The target was a DUF4325 domain-containing protein from Sphingobacteriaceae.

Target sequence: MDLMISQVIDGNTAIAPSKGESVHEKIKQALIDQETVILDFTGMELMTTAFLNSAIGQLYAEFSTELLRDKLKIKWISQSDAVLLKKVTDTAKIYFANPADFEGNINERING

Starting nanobody, numbered sequentially along the chain: QVQLQESGGGLVQAGGSLRLSCAASGRISSIYNVGWFRQAPGKEREFVATVLWDDGSTVYADFVKGRFTLSRDNAKNMVYLQMNSLKPEDTAVYYCGANLLDFAVISADAYLYWGQGTQVTVSS

Computed backbone of the complex, before any changes:
């Protein structure tokens, strides 16, 4: 499934977590249906870590790192937005891998 | 900070094989994706294949599936593209690139580091 983020949020500015929730639900549904998801960042002008965490980071609460690595593919993301996405997903992998130890692990990653 | 060097290009007849190599050096601990792209004259740089550094999983463009195989040698910081059953349409400059995302990146724009390119020419 090709998922164009600007079309899902009807715009090219992705600041609010609520816009991220719309993207999240589409990705989640496709993953439940065992589809590969190509995330298309064409036309995105501004994205925040809050949006990216809501859209993508929260997927790690429901899906394994291995599944997300296998099923999510990225195209047309800018270098600056890729840096934000890396930060969000690195944090999410640690946070959701050890929910019982969550504050300790997150603090080590954020501080380290 | 990361340097990439391609090698292994050349002239080959249709149906032939070539093995491209990409040597990575510098601060390579920061890269997660190493991929191959190609560019024919007058065209945009086109995705060929990528490998995720941590687990070795690979993604191929639809046009090259079954003909090309991407592999890595972590001890030597090398990525290889074995190209079999080559066609004249495969003629291009092949570039290796690297980026930081732990996902397959199938477009060139997020790749931070690039090699100089190696020419592959497939004659009919």
């Amino acid at each position: 499934m090709d998922l164009m983020i600007s079309q899902v949020i009807d715009g090219n500015t992705a600041i609010a977590p609520s816009k991220g929730e719309s993207v999240h639900e589409k990705i989640k549904q496709a993953l439940i249906d065992q589809e590969t998801v190509i995330l298309d960042f064409t036309g995105m002008e501004l994205m925040t870590t809050a949006f990216l965490n809501s859209a993508i980071g929260q997927l790690y609460a429901e899906f394994s790192t291995e599944l997300l690595r296998d099923k999510l593919k990225i195209k047309w993301i800018s270098q600056s937005d890729a840096v934000l996405l890396k930060k969000v997903t690195d944090t999410a992998k640690i946070y959701f891998a050890n929910p019982a130890d969550f504050e300790g692990n997150i603090n080590e990653r954020i501080n380290g | 900070q990361v340097q990439l060097q391609e090698s292994g290009g050349g002239l080959v007849q249709a149906g032939g094989s070539l093995r491209l190599s990409c040597a990575a050096s510098g601060r390579i601990s920061s890269i997660y994706n190493v991929g191959w792209f190609r560019q024919a004259p007058g065209k945009e740089r086109e995705f060929v294949a990528t490998v995720l550094w941590d687990d070795g999983s690979t993604v191929y463009a639809d046009f090259v599936k079954g003909r090309f195989t991407l592999s890595r040698d972590n001890a030597k910081n090398m990525v290889y593209l074995q190209m079999n059953s080559l066609k004249p349409e495969d003629t291009a400059v092949y570039y290796c690139g690297a980026n930081l995302l732990d996902f397959a990146v199938i477009s060139a724009d997020a790749y931070l580091y690039w090699g100089q390119g190696t020419q592959v020419t497939v004659s009919s």

All structures and outcomes here were predicted by computation, and no affinity was measured.

The first trial introduced F103L and S107N into the nanobody's CDR3. Phe103 had rested against target Leu68, Arg69, Leu72, Ile74 and Thr89, while Ser107 touched Lys75 and hydrogen-bonded to the Trp76 backbone. The variant ranked lower than the starting design, which remained the baseline. Asn107 added a bond to the target's Ile77 backbone but left Lys75, and Leu103 reached only Leu68 and Ile74. Thinner packing may have outweighed the extra bond.

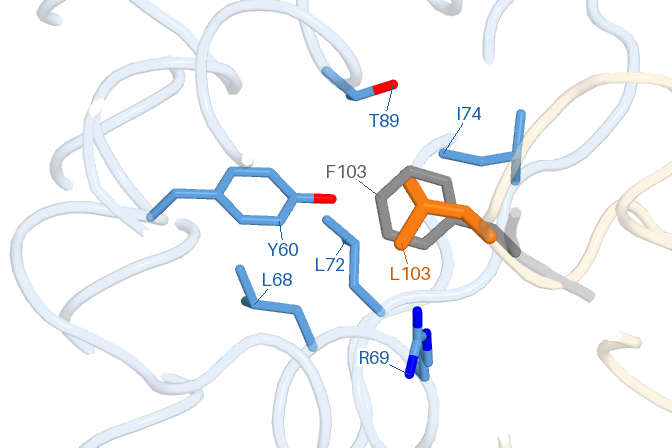
F103L near target Leu68, Arg69 and Ile74, with the old side chain gray, the new one orange and target residues blue. Here and below, any dashes link polar atoms that lie close in one sampled model; the description keeps to bonds found in a majority of the models.

Trial 2 combined D55A in CDR2 with A104D and L112H in CDR3. Asp55 had formed a salt bridge with target Arg69, Ala104 a backbone hydrogen bond with Ile74, and Leu112 a contact with Gln79. Computed binding went down sharply. The pose shifted, and although His112 reached target Ala82, both the salt bridge and the Ile74 bond disappeared. Those links probably helped position the nanobody.

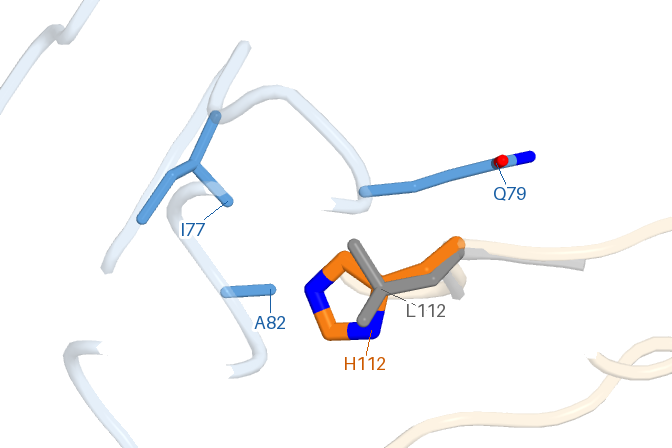
L112H near target Gln79 and Ala82, with the old binder laid onto the new pose.

Trial 3 made two conservative mutations, I31V in CDR1 and I106L in CDR3. Ile31 had no lasting contact, whereas Ile106 lay against target Ile38 and Lys75 and paired its backbone with Ile74. The variant scored far below the baseline and could not be placed reliably. Position 106 was the likelier cause, since β-branched isoleucine favors an extended backbone more than leucine does.

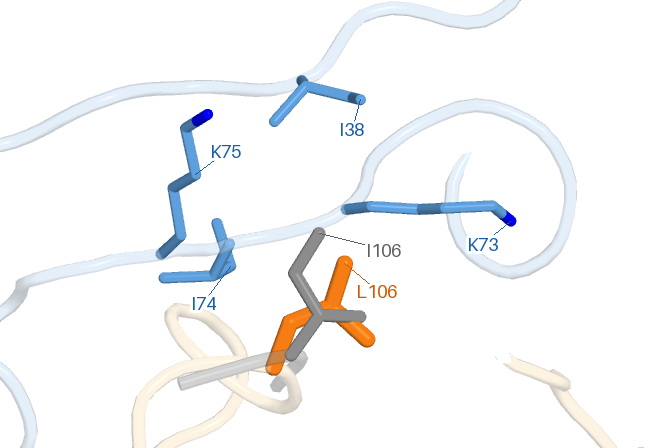
I106L near target Ile38, Ile74 and Lys75, laid onto the baseline pose.

In trial 4, L52V shortened a CDR2 residue touching target Arg69, and L101I reshaped a CDR3 residue touching Ala82, Leu85 and Lys86. The pair was predicted to impair binding. Val52 lost its contact and Ile101 kept only Ala82, suggesting that leucine's reach mattered at one or both sites.

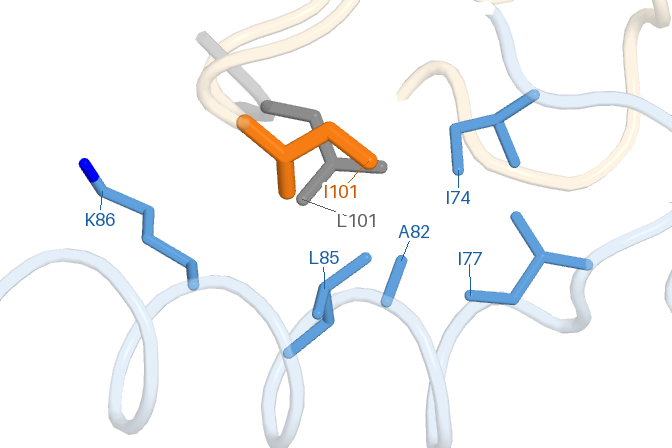
L101I near target Ala82, Leu85 and Lys86.

Trial 5 brought together S57Y in CDR2 and S107I and D109V in CDR3. Ser57 had no regular partner, but Ser107 and Asp109 both met target Trp76, the serine also bonding to its backbone. These mutations were expected to reduce affinity greatly, and no dependable complex emerged. Greasy side chains may have suited this target loop poorly, though the tyrosine could also have contributed.

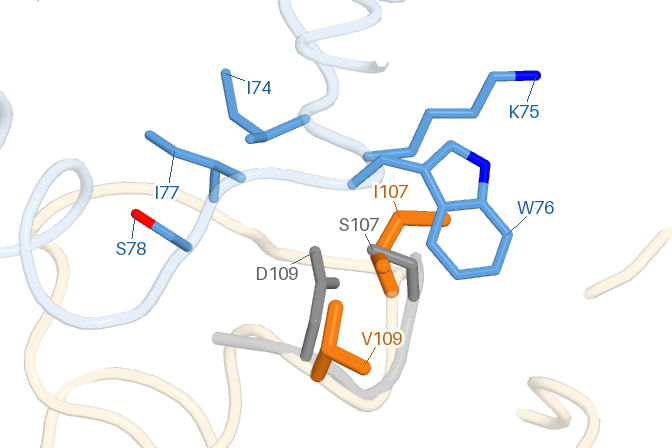
S107I and D109V near target Lys75, Trp76 and Ile77, laid onto the baseline pose.

Trial 6 paired L101I with V105A in CDR3, where Leu101 covered target Ala82, Leu85 and Lys86 and Val105 only grazed Ile74. It ranked much lower. Both new residues touched Ile74, but Ile101 again missed Lys86, and the nanobody's Asp102 lost its salt bridge to target Arg69. The loop seemed to have settled less favorably.

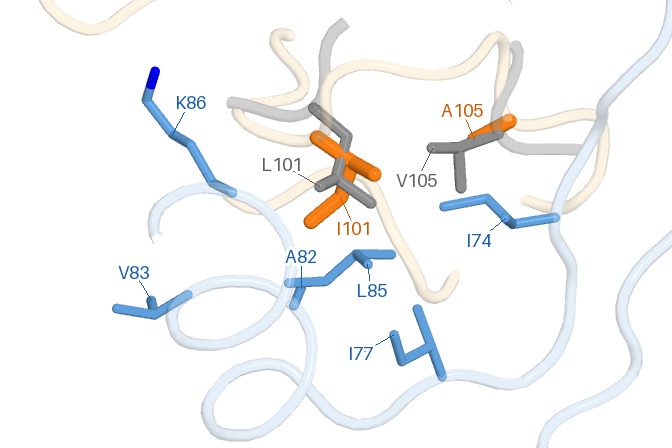
L101I and V105A near target Ile74, Ala82, Leu85 and Lys86.

Trial 7 tested V59F in CDR2 with Y111F and L112E in CDR3. Val59 had contacted target Lys73, while Tyr111 and Leu112 met Gln79, the tyrosine through a backbone hydrogen bond. Computed binding went down. Both phenylalanines preserved the earlier interactions, but Glu112 hardly reached Gln79, a small loss that may explain only part of the result.

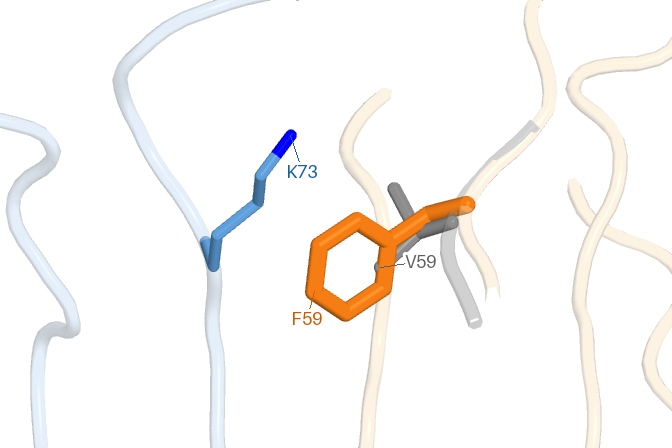
V59F beside target Lys73.

Trial 8 introduced Y32N in CDR1 and D102S and F103D in CDR3. Tyr32 had brushed target Lys86 and Asp90, Asp102 formed salt bridges with Arg69 and Lys93, and Phe103 occupied the patch around Leu68, Leu72 and Ile74. The mutations were predicted to impair binding severely, leaving the pose uncertain. Removing the salt bridges while putting a charge against hydrophobic residues was probably costly.

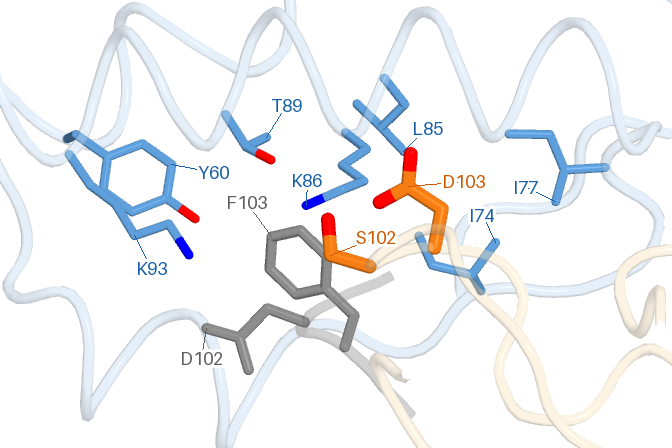
F103D and D102S near target Ile74, Thr89 and Lys93, laid onto the baseline pose.

Trial 9 made F103L, A104P and D109S, all in CDR3. Phe103 had sat in that same patch, Ala104 bonded to the backbone of target Ile74, and Asp109 touched Trp76. The variant ranked higher and became the baseline. Leu103 contacted Leu68, Leu72 and Ile74. Pro104 kept the backbone bond, which proline can accept through its carbonyl, and added contacts with Arg69 and Lys73. Ser109 stayed against Trp76 and gained a hydrogen bond to the Ile77 backbone. Since F103L had also appeared in a lower-ranked variant, a stiffer loop or the added contacts seemed likelier explanations, but no mutation was isolated.

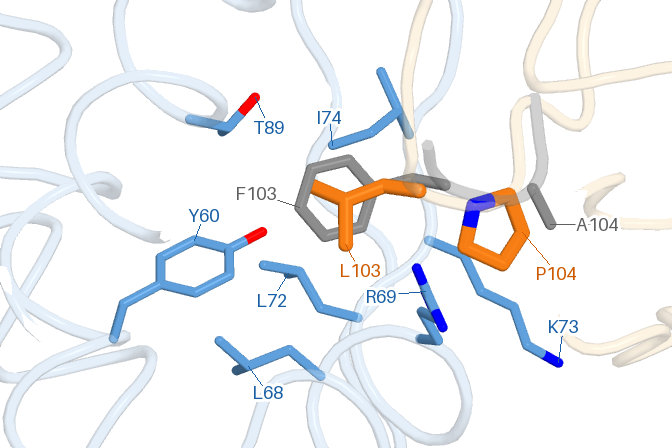
F103L and A104P near target Leu68, Arg69, Leu72, Lys73 and Ile74.

Trial 10 applied D102Q and P104E to this baseline's CDR3. Asp102 had bridged target Arg69 and Lys93, while Pro104 met Arg69, Lys73 and the Ile74 backbone. Computed binding fell steeply. Gln102 hydrogen-bonded to Asp90 and Lys93, and Glu104 formed a salt bridge with Lys73, but neither held Arg69. The new polar links apparently could not replace the original charge pairs and the proline's packing.

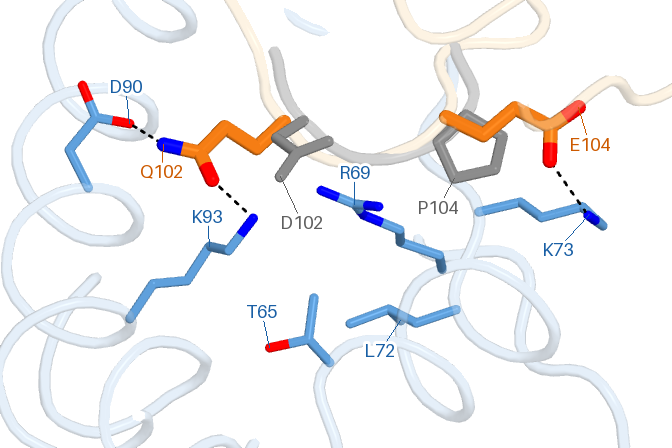
P104E and D102Q near target Arg69, Lys73, Asp90 and Lys93.

Trial 11 placed two acids in CDR3 through L100E and S107D. Leu100 had leaned on target Lys86, and Ser107 on Lys75 and Trp76. The variant scored about level with the baseline and was not carried forward. Both acids retained the old contacts, including the Trp76 backbone bond, without forming salt bridges to the lysines. The nanobody's Ala110 lost a backbone bond to target Ile77.

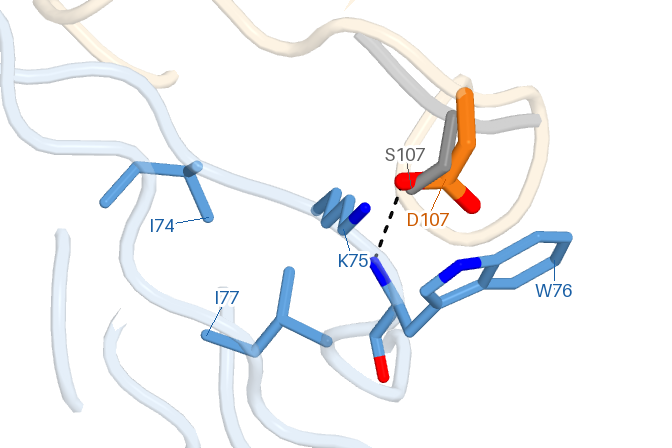
S107D near target Lys75 and Trp76.

In trial 12, V105I enlarged a CDR3 residue that skimmed target Ile74, and I106Q replaced the isoleucine lying against Ile38 and Lys75. The design ranked far lower, with no trustworthy pose. As in trial 3, losing a β-branched hydrophobic residue at 106 may have unsettled the backbone pairing.

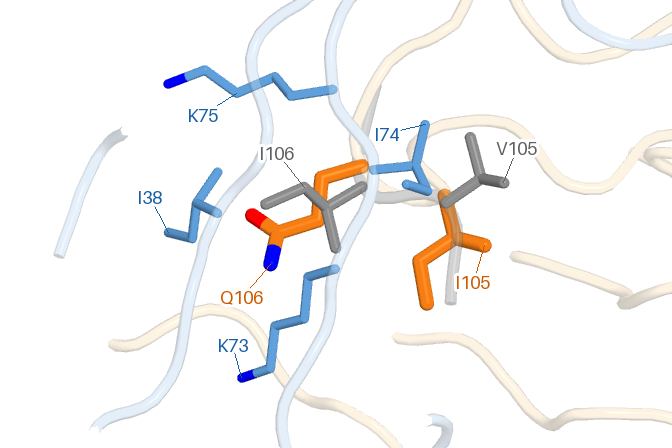
I106Q and V105I near target Ile38, Ile74 and Lys75, laid onto the baseline pose.

Trial 13 combined S57T, at a CDR2 position without a stable contact, with S107D, at the CDR3 position beside target Lys75 and Trp76. The pair was expected to enhance affinity, and this variant became the baseline. Thr57 lightly touched target Arg69, while Asp107 kept the serine's contacts and Ala110 again lost its bond to target Ile77. Comparison with trial 11 suggested that either Thr57 helped or L100E had masked a benefit from Asp107. The contacts did not settle which.

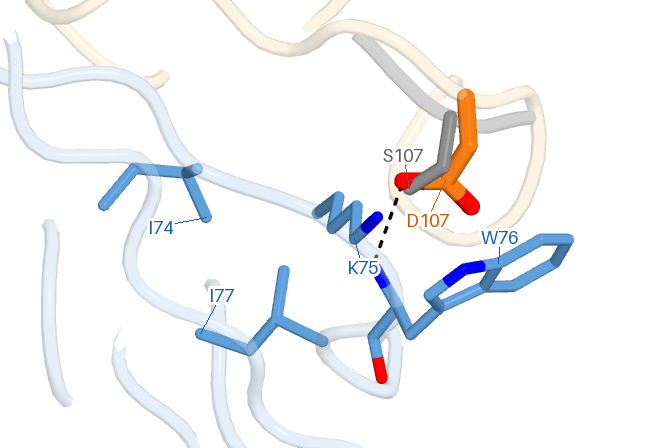
S107D beside target Lys75, Trp76 and Ile77.

Trial 14 altered CDR2 with L52E and T57W. Leu52 had rested on target Arg69, which Thr57 only brushed. The variant scored well below the baseline. Glu52 touched Arg69 without forming a salt bridge, and Trp57 spread across Arg69 and Asp70. The nanobody's Asp55 lost its packing against that arginine, possibly through crowding.

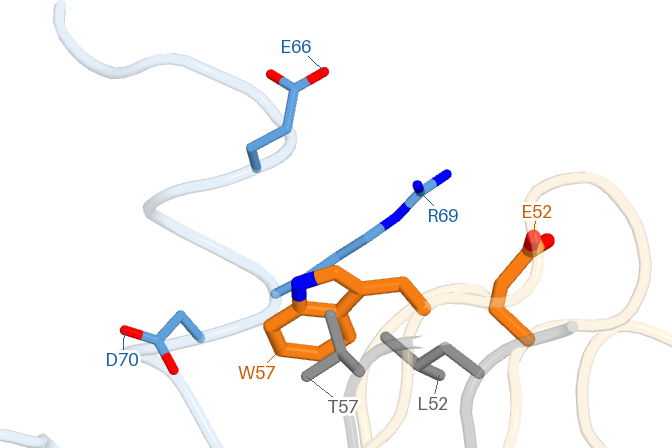
T57W and L52E near target Glu66, Arg69 and Asp70.

Trial 15 introduced I106D, S109M and A110L in CDR3. Ile106 had contacted target Ile38, Ile74 and Lys75, Ser109 bonded to the Ile77 backbone, and Ala110 lay loosely beside Ile77, Gln79 and Ala82. They were predicted to impair binding greatly, and no convincing placement was found. A charge at 106 or extra bulk beside the target loop could have been responsible.

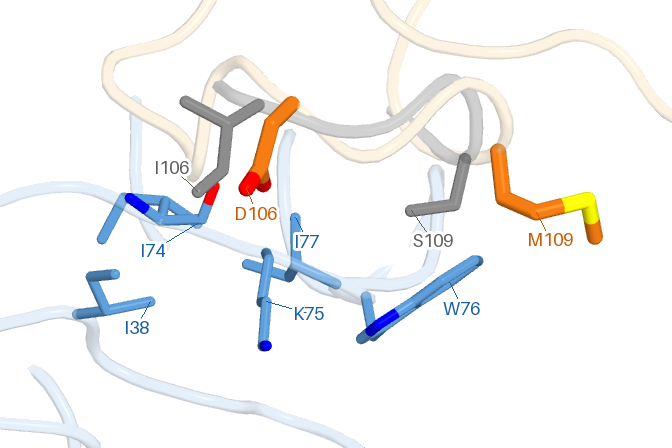
S109M and I106D near target Ile38, Trp76 and Ile77, laid onto the baseline pose.

Trial 16 made P104L, V105Y and Y111H in CDR3. Pro104 had met target Arg69, Lys73 and Ile74, Val105 grazed Ile74, and the Tyr111 backbone bonded to Gln79. Computed binding dropped markedly, and the complex could not be modelled with confidence. Larger residues at 104 and 105 may have obstructed the close backbone approach.

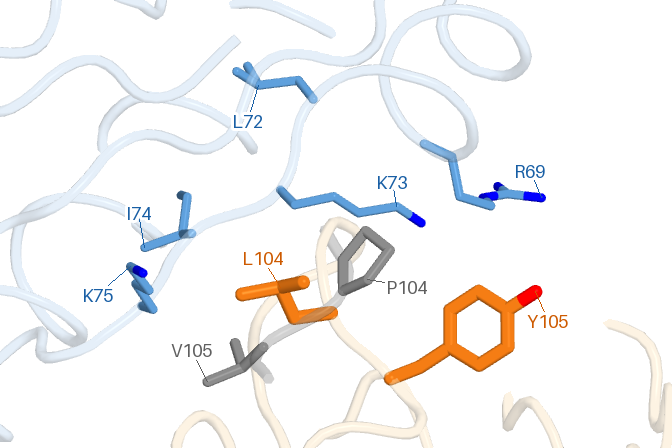
P104L and V105Y near target Arg69, Lys73 and Ile74, laid onto the baseline pose.

The best design came from trial 13 and carried S57T, F103L, A104P, S107D and D109S. It ranked far higher than the start, with a confidently predicted interface.

Final sequence: QVQLQESGGGLVQAGGSLRLSCAASGRISSIYNVGWFRQAPGKEREFVATVLWDDGTTVYADFVKGRFTLSRDNAKNMVYLQMNSLKPEDTAVYYCGANLLDLPVIDASAYLYWGQGTQVTVSS

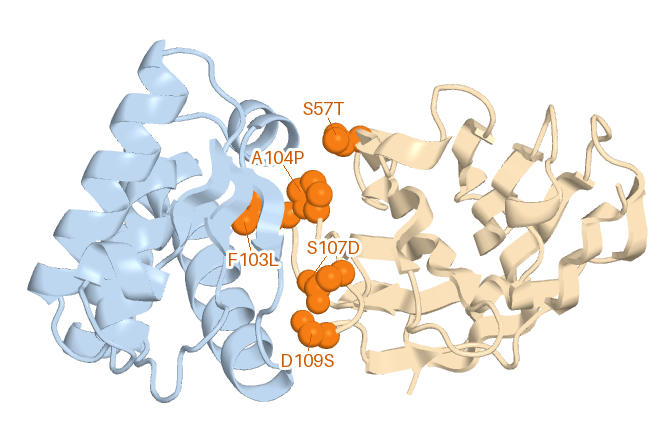
The final complex, with the target pale blue, the nanobody pale orange and side chains that differ from the start as orange spheres.

Overall, the predictions favored a CDR3 lying along the target's Lys73–Ile77 stretch, with binder positions 104 and 106 bonded to the Ile74 backbone. That arrangement worked best with proline at 104 and isoleucine at 106. Leucines at 101 and 103 covered the hydrophobic surfaces around target Leu85 and Leu68, while small polar residues at 107 and 109 bonded to the Trp76 and Ile77 backbones. Binder Asp54, Asp55 and Asp102 paired with target Arg69, and Asp102 also with Lys93. At the edges, Leu52, Val59 and Leu112 supplied packing against target Arg69, Lys73 and Gln79.

The predictions disfavored variants that replaced Ile106, Leu101 or Leu52, neutralized Asp55 or Asp102, placed acids at 103 or 104, or put large hydrophobic groups at 57, 107 or 109. Because mutations were always tested together, these preferences remained inferences about the individual positions.